Biochemist: What is the target, and where does the binder sit?

Structural biologist: It is UPF0235 protein JO225_15270, or possibly one domain of it. The site is mostly a face of beta strands, with a bit of helix and loop at its edges. All structures and outcomes here come from computed interfaces, not binding measurements.

Biochemist: The target sequence is MTSRLEVLAKPGARAPGIIRRGDAVVVAVRERAVEGRANDALVRAVADWLGLAPSRVTLIRGESARRKLLMVDGIDEAELRARVAALREG

The starting design, a 65-residue minibinder, is MESELDRFEREMEESSDDPALRRSFRRFIRNLRRRMRRGELTEEEAIEQVREFFEMVREYEAEQQ

Computed backbone of the complex, before any changes:
Amino acid sequence: MTSRLEVLAKPGARAPGIIRRGDAVVVAVRERAVEGRANDALVRAVADWLGLAPSRVTLIRGESARRKLLMVDGIDEAELRARVAALREG
Amino acid sequence: MESELDRFEREMEESSDDPALRRSFRRFIRNLRRRMRRGELTEEEAIEQVREFFEMVREYEAEQQ
């Protein structure tokens, strides 16, 4: 069972974390946007947040963009929506 | 003998003129193969995820118009 998740990436951040900004999920990572390092960190951060193995979270679009599309395997859309709603507003 | 995943990968490489999509699909397929080797995913389930990949990409790109 897979769900889609759109996020906004914030590479090179001093304080990593995942927050909600309005309807958007913002994923801040310390890694710079160089050679896929920020993308790898973003995938790991999302997996950790959702309690899933990293292999269950895949970046499928937006490799070079702030807005990214992820495929998440192991959480249904209703549960994912609830997890997003529970994020701290930032 | 070529698997279904090998065929999908070859077809993507041969038909797509979008390098980012080709890279994304290669990474996605590599991950599916890894999960299959670990017994975490059957071939049938992996094929279904390929279909979901294209559906999600299509929907996402339509929304960016």

How do they meet?

Structural biologist: Binder helices 2 and 3 lay Phe28, Phe53, Met56 and Tyr60 over a patch formed by target Thr58, Ile60, Leu69 and Met71. Salt bridges surround it, reaching target Arg4, Arg61, Glu63 and Asp73.

Biochemist: The first trial makes two changes in binder helix 2, Ala20Ile and Phe28Tyr. What happens?

Structural biologist: It scores far below the start, with no reliable pose. Ala20 only grazes the target, whereas Phe28 rests on target Thr58 and Met71. A hydroxyl may be costly to bury there, but the bulkier Ile20 could also be responsible.

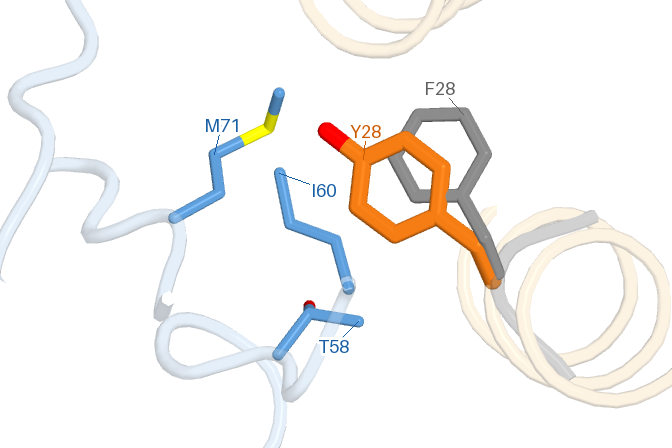
Phe28Tyr laid onto the earlier pose by target Thr58, Ile60 and Met71, with the old side chain gray, the new one orange and target residues blue. The close-ups each come from a single predicted structure, whose polar contacts are dashed; the text follows the consensus of the predictions, so the two can differ.

Biochemist: What about Arg23Lys and Phe28Leu, with Glu63Asn in binder helix 3?

Structural biologist: Predicted affinity decreases. Lys23 preserves the salt bridge to target Glu63, but Leu28 hardly reaches target Thr58 and Met71, and Asn63 gives up the bridge to target Arg4. Either loss could matter.

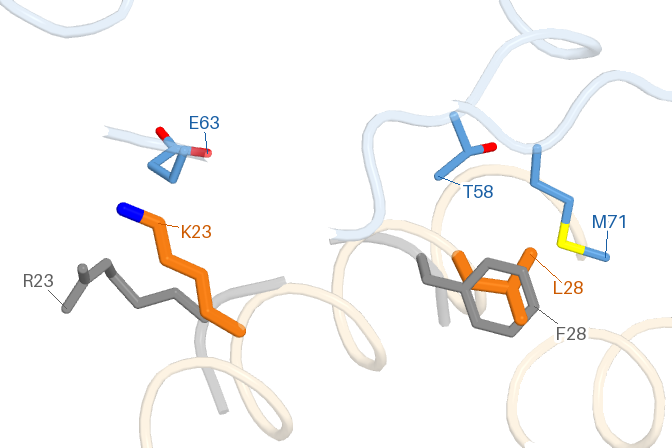
Phe28Leu and Arg23Lys near target Thr58, Glu63 and Met71.

Biochemist: And Asn31Tyr in helix 2, with Tyr60Leu in helix 3?

Structural biologist: That is computed to be strongly unfavorable, and the binder's placement becomes uncertain. In the start, Asn31 hydrogen-bonds to the backbone of target Ser55, and Tyr60 spreads over target Glu6, Arg61, Arg67 and Leu69. Leucine probably cannot cover so broad a surface.

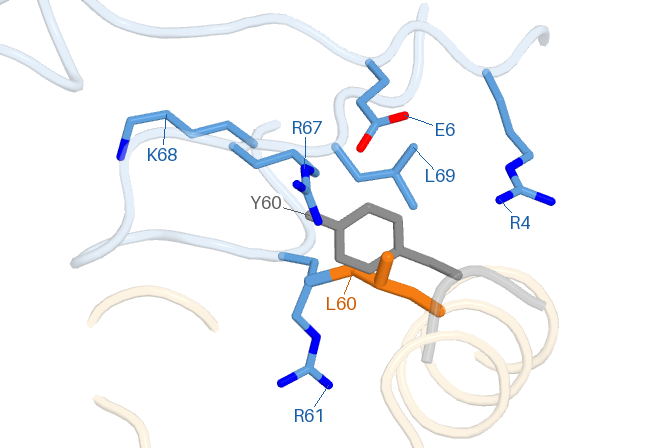
Tyr60Leu near target Arg61, Arg67 and Leu69.

Biochemist: How do Leu21Asp in helix 2, Glu40Arg in a loop and Glu61Gln in helix 3 fare?

Structural biologist: Predicted affinity is much lower. Asp21 adds a salt bridge to target Arg61, on which the leucine simply rested, but the bridges from binder positions 18 and 61 disappear. Arg40 finds no lasting partner. The new ion pair seems poor compensation.

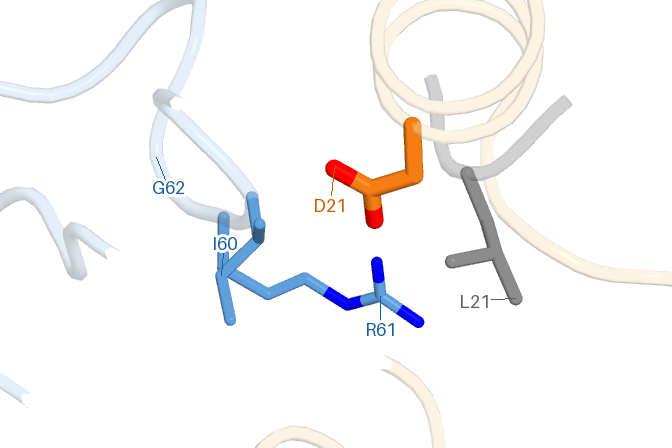
Leu21Asp beside target Ile60, Arg61 and Gly62.

Biochemist: Suppose Leu21Glu comes with Asp18Trp, in the loop before helix 2?

Structural biologist: This scores far below the start. Glu21 pairs with target Arg61 and bonds to the Gly62 backbone, while Trp18 forfeits the aspartate's bridge. Binder Ser24 also leaves the backbone of target Ile60. As with Asp21, moving the acid may disturb the arrangement around that arginine.

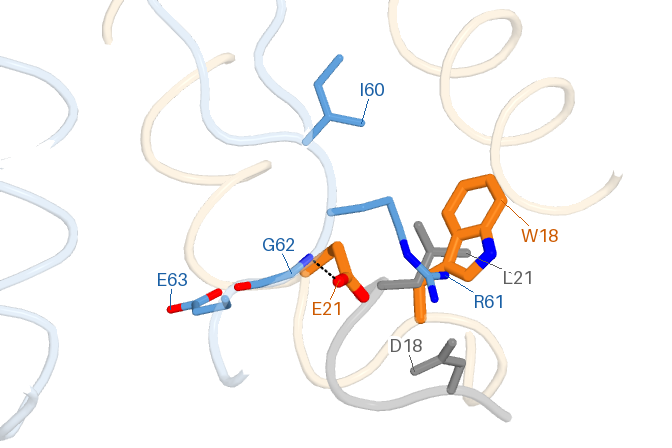
Leu21Glu and Asp18Trp near target Arg61 and Gly62.

Biochemist: What do Ser24Leu and Arg35Tyr, both in helix 2, do?

Structural biologist: Predicted affinity decreases sharply. Leu24 touches target Leu59, Ile60, Arg61 and Glu63, but cannot make serine's hydrogen bond to the backbone. Tyr35 stays against target Ser55 and loses the bridge to Asp73. The added packing apparently does not repay those polar contacts.

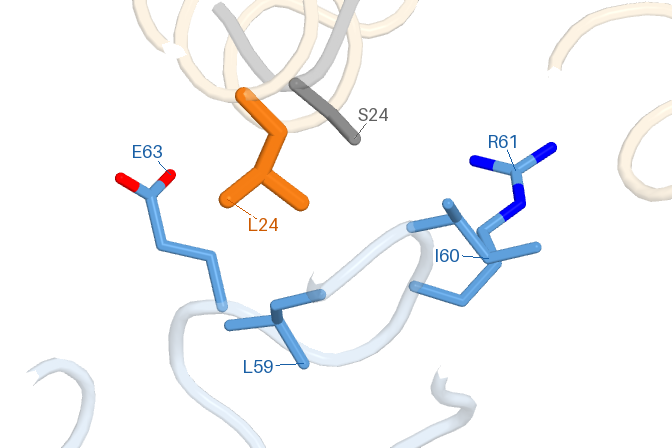
Ser24Leu against target Leu59, Ile60, Arg61 and Glu63.

Biochemist: Then Asn31Thr, with Val57Ala and Tyr60Trp in helix 3?

Structural biologist: Predicted affinity increases, making this the best design so far, and all three changes carry forward. Trp60 lies on target Arg61, Arg67 and Leu69, as tyrosine did, and its larger ring should suit arginine's flat, charged end. Ala57 withdraws from target Arg61, perhaps making room. Thr31 touches target Ser55 without the former hydrogen bond, and binder Phe53 now reaches target Thr58. No single change can take the credit.

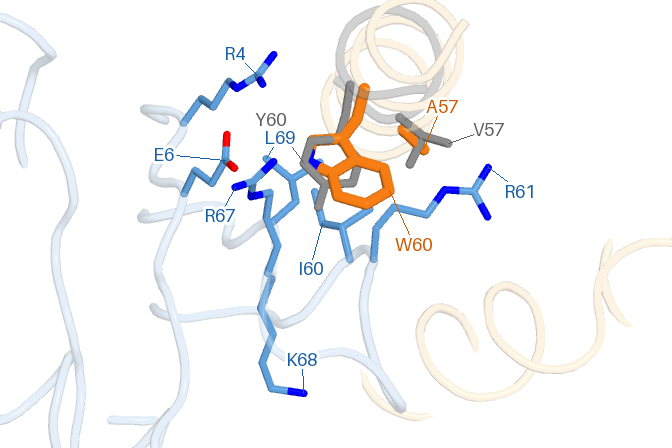
Tyr60Trp and Val57Ala near target Ile60, Arg61, Arg67 and Leu69.

Biochemist: On that background, what of Ser24Ile, Ala57Val and Glu63Tyr?

Structural biologist: They are computed to be very unfavorable. Ile24 loses serine's backbone hydrogen bond, which in this background goes to target Leu59. Val57 returns to target Arg61, and Tyr63 drops the bridge to target Arg4. Binder Met56 and Phe53 come away from target Ile60 and Thr58, respectively, suggesting a less snug fit.

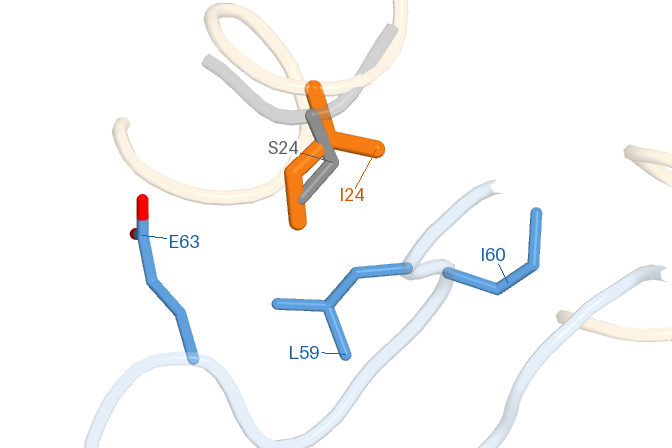
Ser24Ile beside target Leu59, Ile60 and Glu63.

Biochemist: And Glu63Tyr with Arg35Asp and, in helix 3, Glu52Gln?

Structural biologist: Predicted affinity is far lower than for the best design so far. Asp35 turns a like-charge encounter with target Arg56 into a salt bridge, but abandons target Asp73. Gln52 loses the hydrogen bond to target Thr2, and Tyr63 holds nothing steadily. Relieving a repulsion may not be worth these losses.

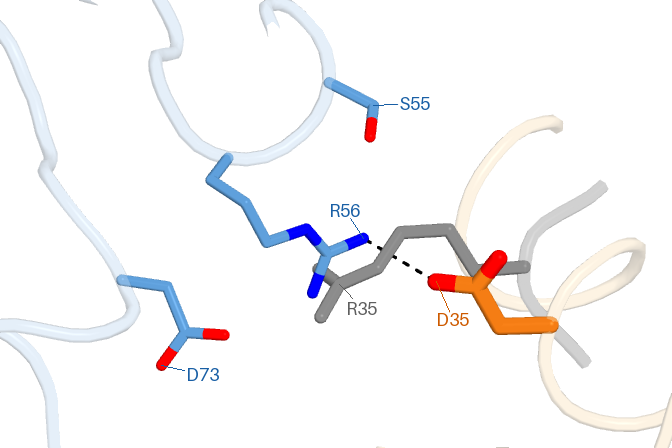
Arg35Asp near target Ser55, Arg56 and Asp73.

Biochemist: What if helix 3 gets larger side chains, through Met56Trp and Ala57Ile?

Structural biologist: The variant scores far below the best design so far. Trp56 meets the same target residues as methionine, Thr2, Ser3, Arg4, Ile60 and Met71, and Ile57 presses on target Ile60 and Arg61. But binder Glu52 and Phe53 lose packing nearby, so the bulk may be propping the helix up.

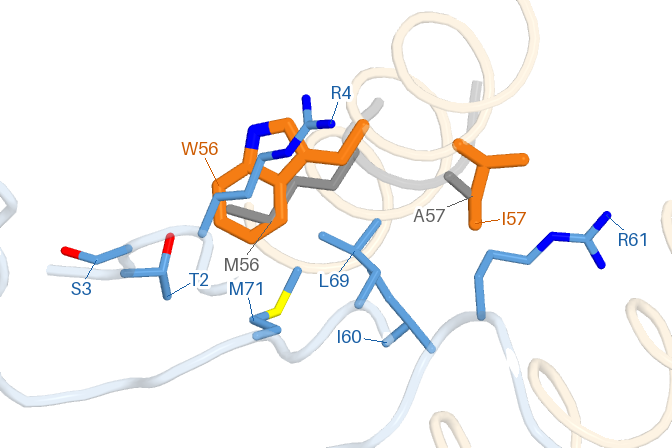
Met56Trp and Ala57Ile over target Arg4, Ile60, Arg61 and Met71.

Biochemist: How about Arg27Ile in helix 2, with Arg35Gly and Glu63Arg?

Structural biologist: Predicted affinity decreases steeply, and no convincing pose emerges. Arg27 makes little contact to begin with. Gly35 removes the partner of target Asp73 and could loosen the helix, while Arg63 would put a positive charge beside target Arg4.

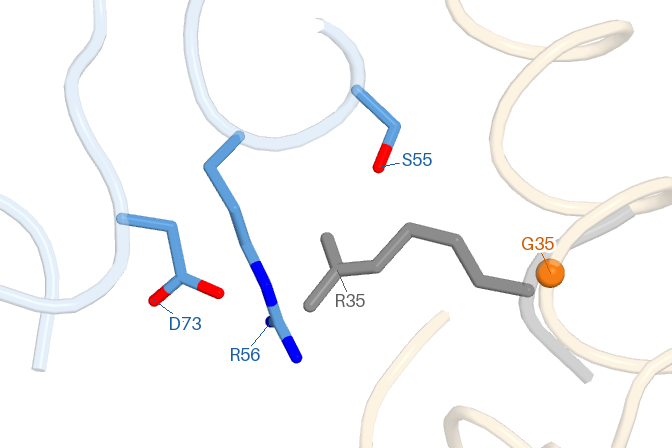
Arg35Gly near target Ser55, Arg56 and Asp73.

Biochemist: What comes of Ser24Asp with Phe53Tyr in helix 3?

Structural biologist: The pair is computed to be highly unfavorable. Asp24 shifts to bridge target Arg61 and bond to the adjoining loop backbone, close to the like-charged target Glu63. Tyr53 bonds to the target Ile60 backbone but leaves Thr58. Binder Asp18 and Arg23 lose their salt bridges, so the new bonds seem to displace existing ones.

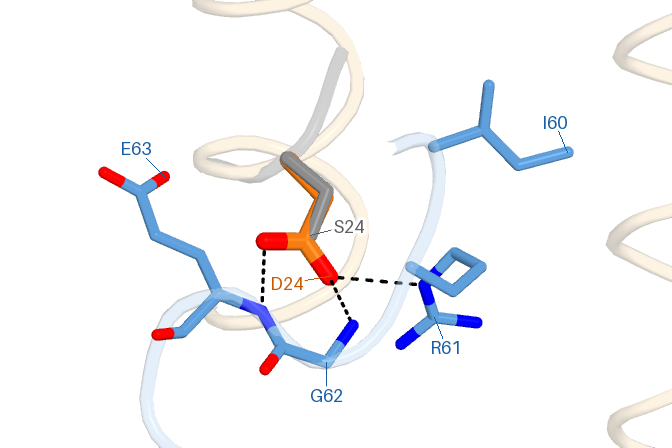
Ser24Asp near target Arg61, Gly62 and Glu63, with the old binder laid onto the new pose.

Biochemist: And Leu21Ile, Trp60Phe and Glu63Met together?

Structural biologist: Predicted affinity is much lower. Ile21 stays on target Arg61, and Phe60 keeps tryptophan's neighbors while adding target Glu6. Met63 cannot bridge target Arg4, though binder Glu59 now does, and binder Asp18 loses target Arg61. These contacts do not fully explain so large a drop.

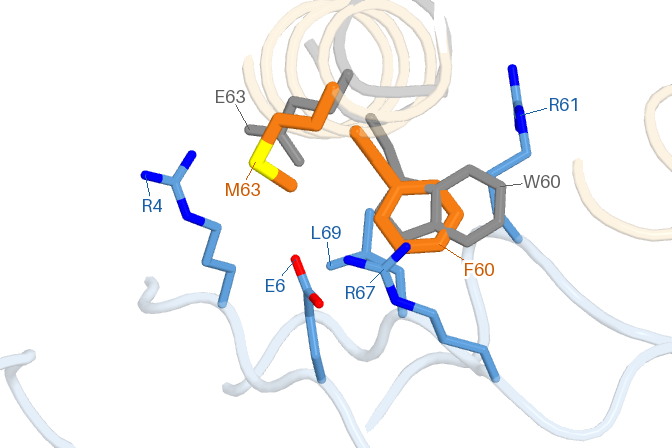
Trp60Phe and Glu63Met near target Arg4, Glu6, Arg61 and Arg67.

Biochemist: What about Trp60Phe with Met56Gln and Glu59Lys, all in helix 3?

Structural biologist: It scores far below the best design so far, without a trustworthy pose. Gln56 would bring a polar amide to target Ile60 and Met71, and Lys59 a like charge near target Arg4. Either could compound the effect of a smaller ring.

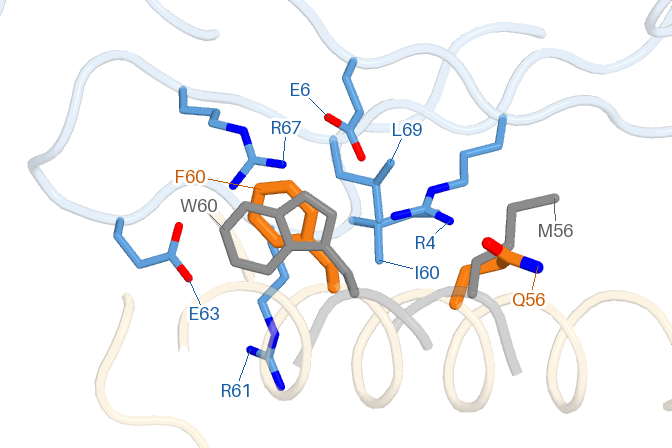
Trp60Phe and Met56Gln near target Arg4, Ile60, Arg61 and Leu69.

Biochemist: How do Met56Asn and Glu63Lys compare?

Structural biologist: They are computed to be unfavorable. Of methionine's contacts, the shorter Asn56 retains only target Arg4, and Lys63 has no stable partner where glutamate bridged that arginine. Uncovering target Ile60 and Met71 is a plausible cost.

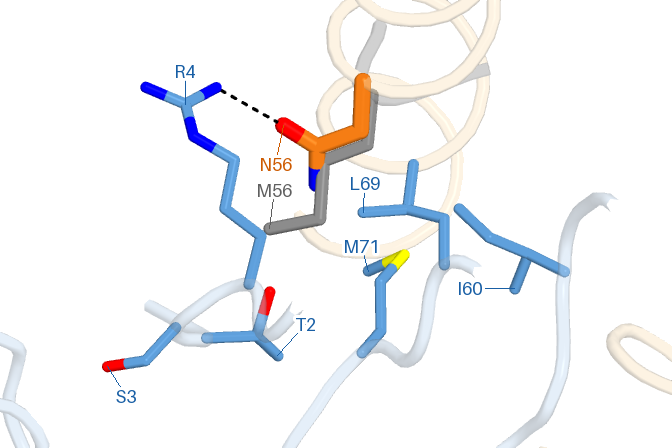
Met56Asn near target Arg4, Ile60 and Met71.

Biochemist: And Asp18Asn, Arg23Leu and Met56Glu?

Structural biologist: Predicted affinity decreases greatly, and the pose is unresolved. The first two remove the charges that pair with target Arg61 and Glu63, while Glu56 would put a carboxylate against a largely nonpolar patch.

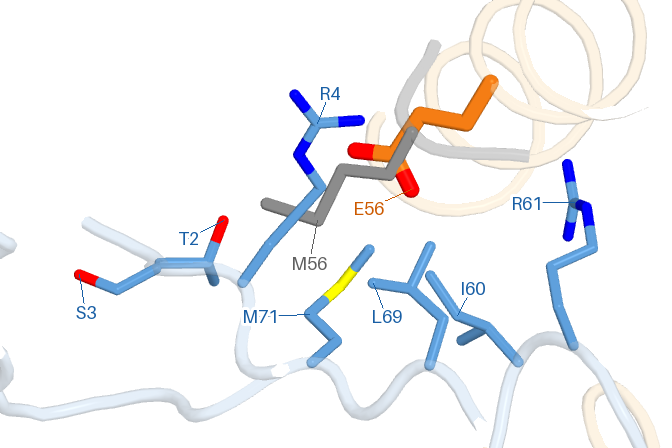
Met56Glu near target Arg4, Ile60 and Met71.

Biochemist: What does Ser24Gln do alongside Gln49Leu in helix 3?

Structural biologist: Predicted affinity is about the same, so the best design so far stays. Gln24 trades the backbone bond to target Leu59 for packing there and a hydrogen bond to target Glu63. Leu49 still touches target Asp73, but loses its hydrogen bond and the contact with target Thr2. Both changes may be tolerated, or they may offset each other.

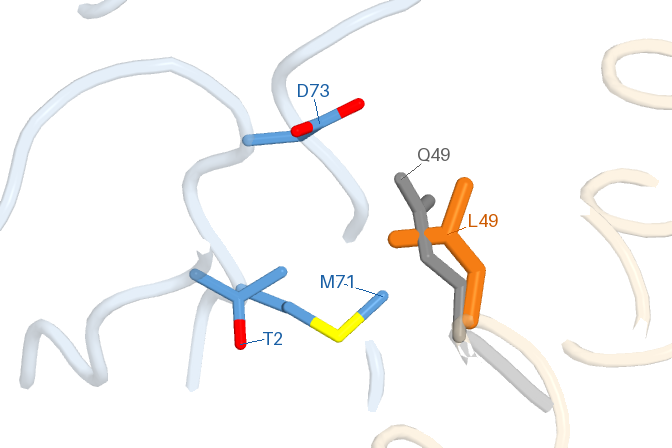
Gln49Leu near target Thr2, Met71 and Asp73.

Biochemist: And Ser24Met with Met56Glu?

Structural biologist: This scores far below the best design so far, with no dependable pose. Met24 lacks serine's hydroxyl, and Glu56 again brings charge to target Ile60 and Met71. Both Glu56 variants lose the pose, which casts suspicion on it without isolating it.

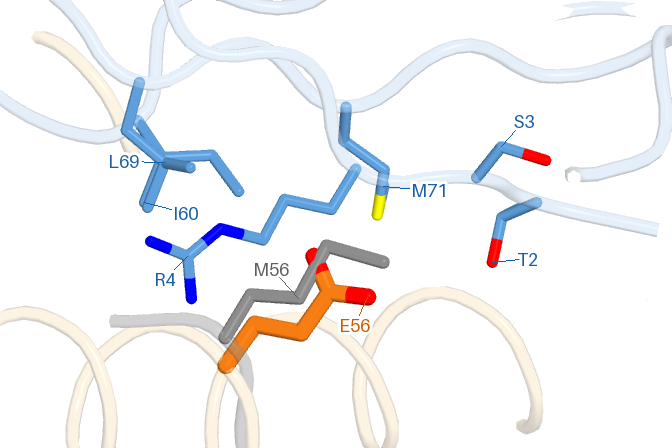
Met56Glu laid onto the earlier pose, near target Arg4, Ile60 and Met71.

Biochemist: What about Ala20Pro, early in helix 2, with Glu61Asp?

Structural biologist: Predicted affinity is higher, and both changes are kept. The shorter Asp61 maintains the salt bridge to target Arg61 with less packing. Pro20 only brushes the target, but proline can suit a helix's first turn and may steady it. Binder Ser24 regains the target Ile60 backbone, and Trp60 extends to target Lys68. Either change could be responsible.

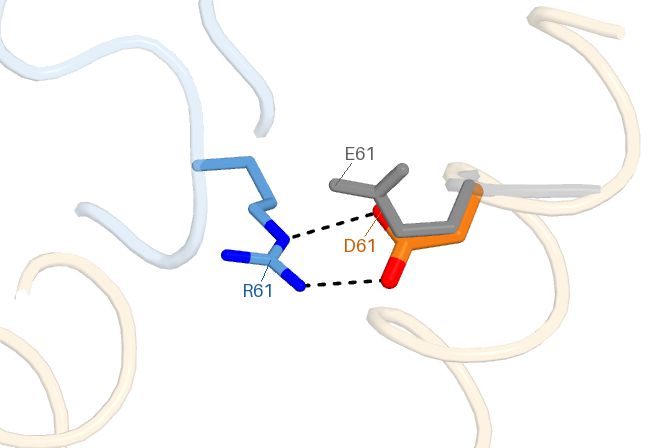
Glu61Asp beside target Arg61.

Biochemist: Which design is best overall?

Structural biologist: That one, combining Ala20Pro, Asn31Thr, Val57Ala, Tyr60Trp and Glu61Asp. It scores far above the start, and its interface is predicted with confidence.

Its sequence is MESELDRFEREMEESSDDPPLRRSFRRFIRTLRRRMRRGELTEEEAIEQVREFFEMAREWDAEQQ

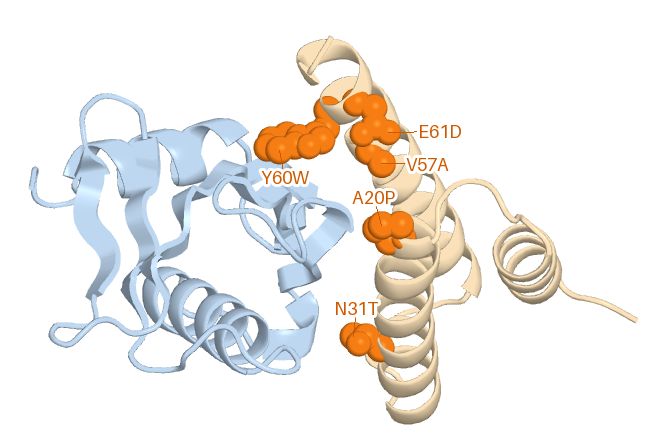
The final complex, with the target pale blue, the binder pale orange and side chains that differ from the start as orange spheres.

Biochemist: So what does this target want from a binder?

Structural biologist: The changes came in groups, so each preference is an inference. The predictions favor a nonpolar center, with binder Phe28, Phe53 and a flexible Met56 covering target Thr58, Ile60 and Met71. They favor a broad ring, Trp60, against target Arg61, Arg67 and Leu69, with a small Ala57 alongside.

Around that, they favor binder Asp18, Asp61 and nonpolar Leu21 at target Arg61, and an acid at binder position 63 for target Arg4. Binder Arg23 and Arg35 suit target Glu63 and Asp73, and Glu52 bonds to target Thr2. Binder position 24 seems to need a neutral hydrogen bonder, serine or perhaps glutamine.

They argue against polar or bulky replacements for binder Met56, smaller side chains at 60, hydroxyls on the phenylalanines, nonpolar or acidic residues at 24, and new salt bridges bought at the expense of existing ones.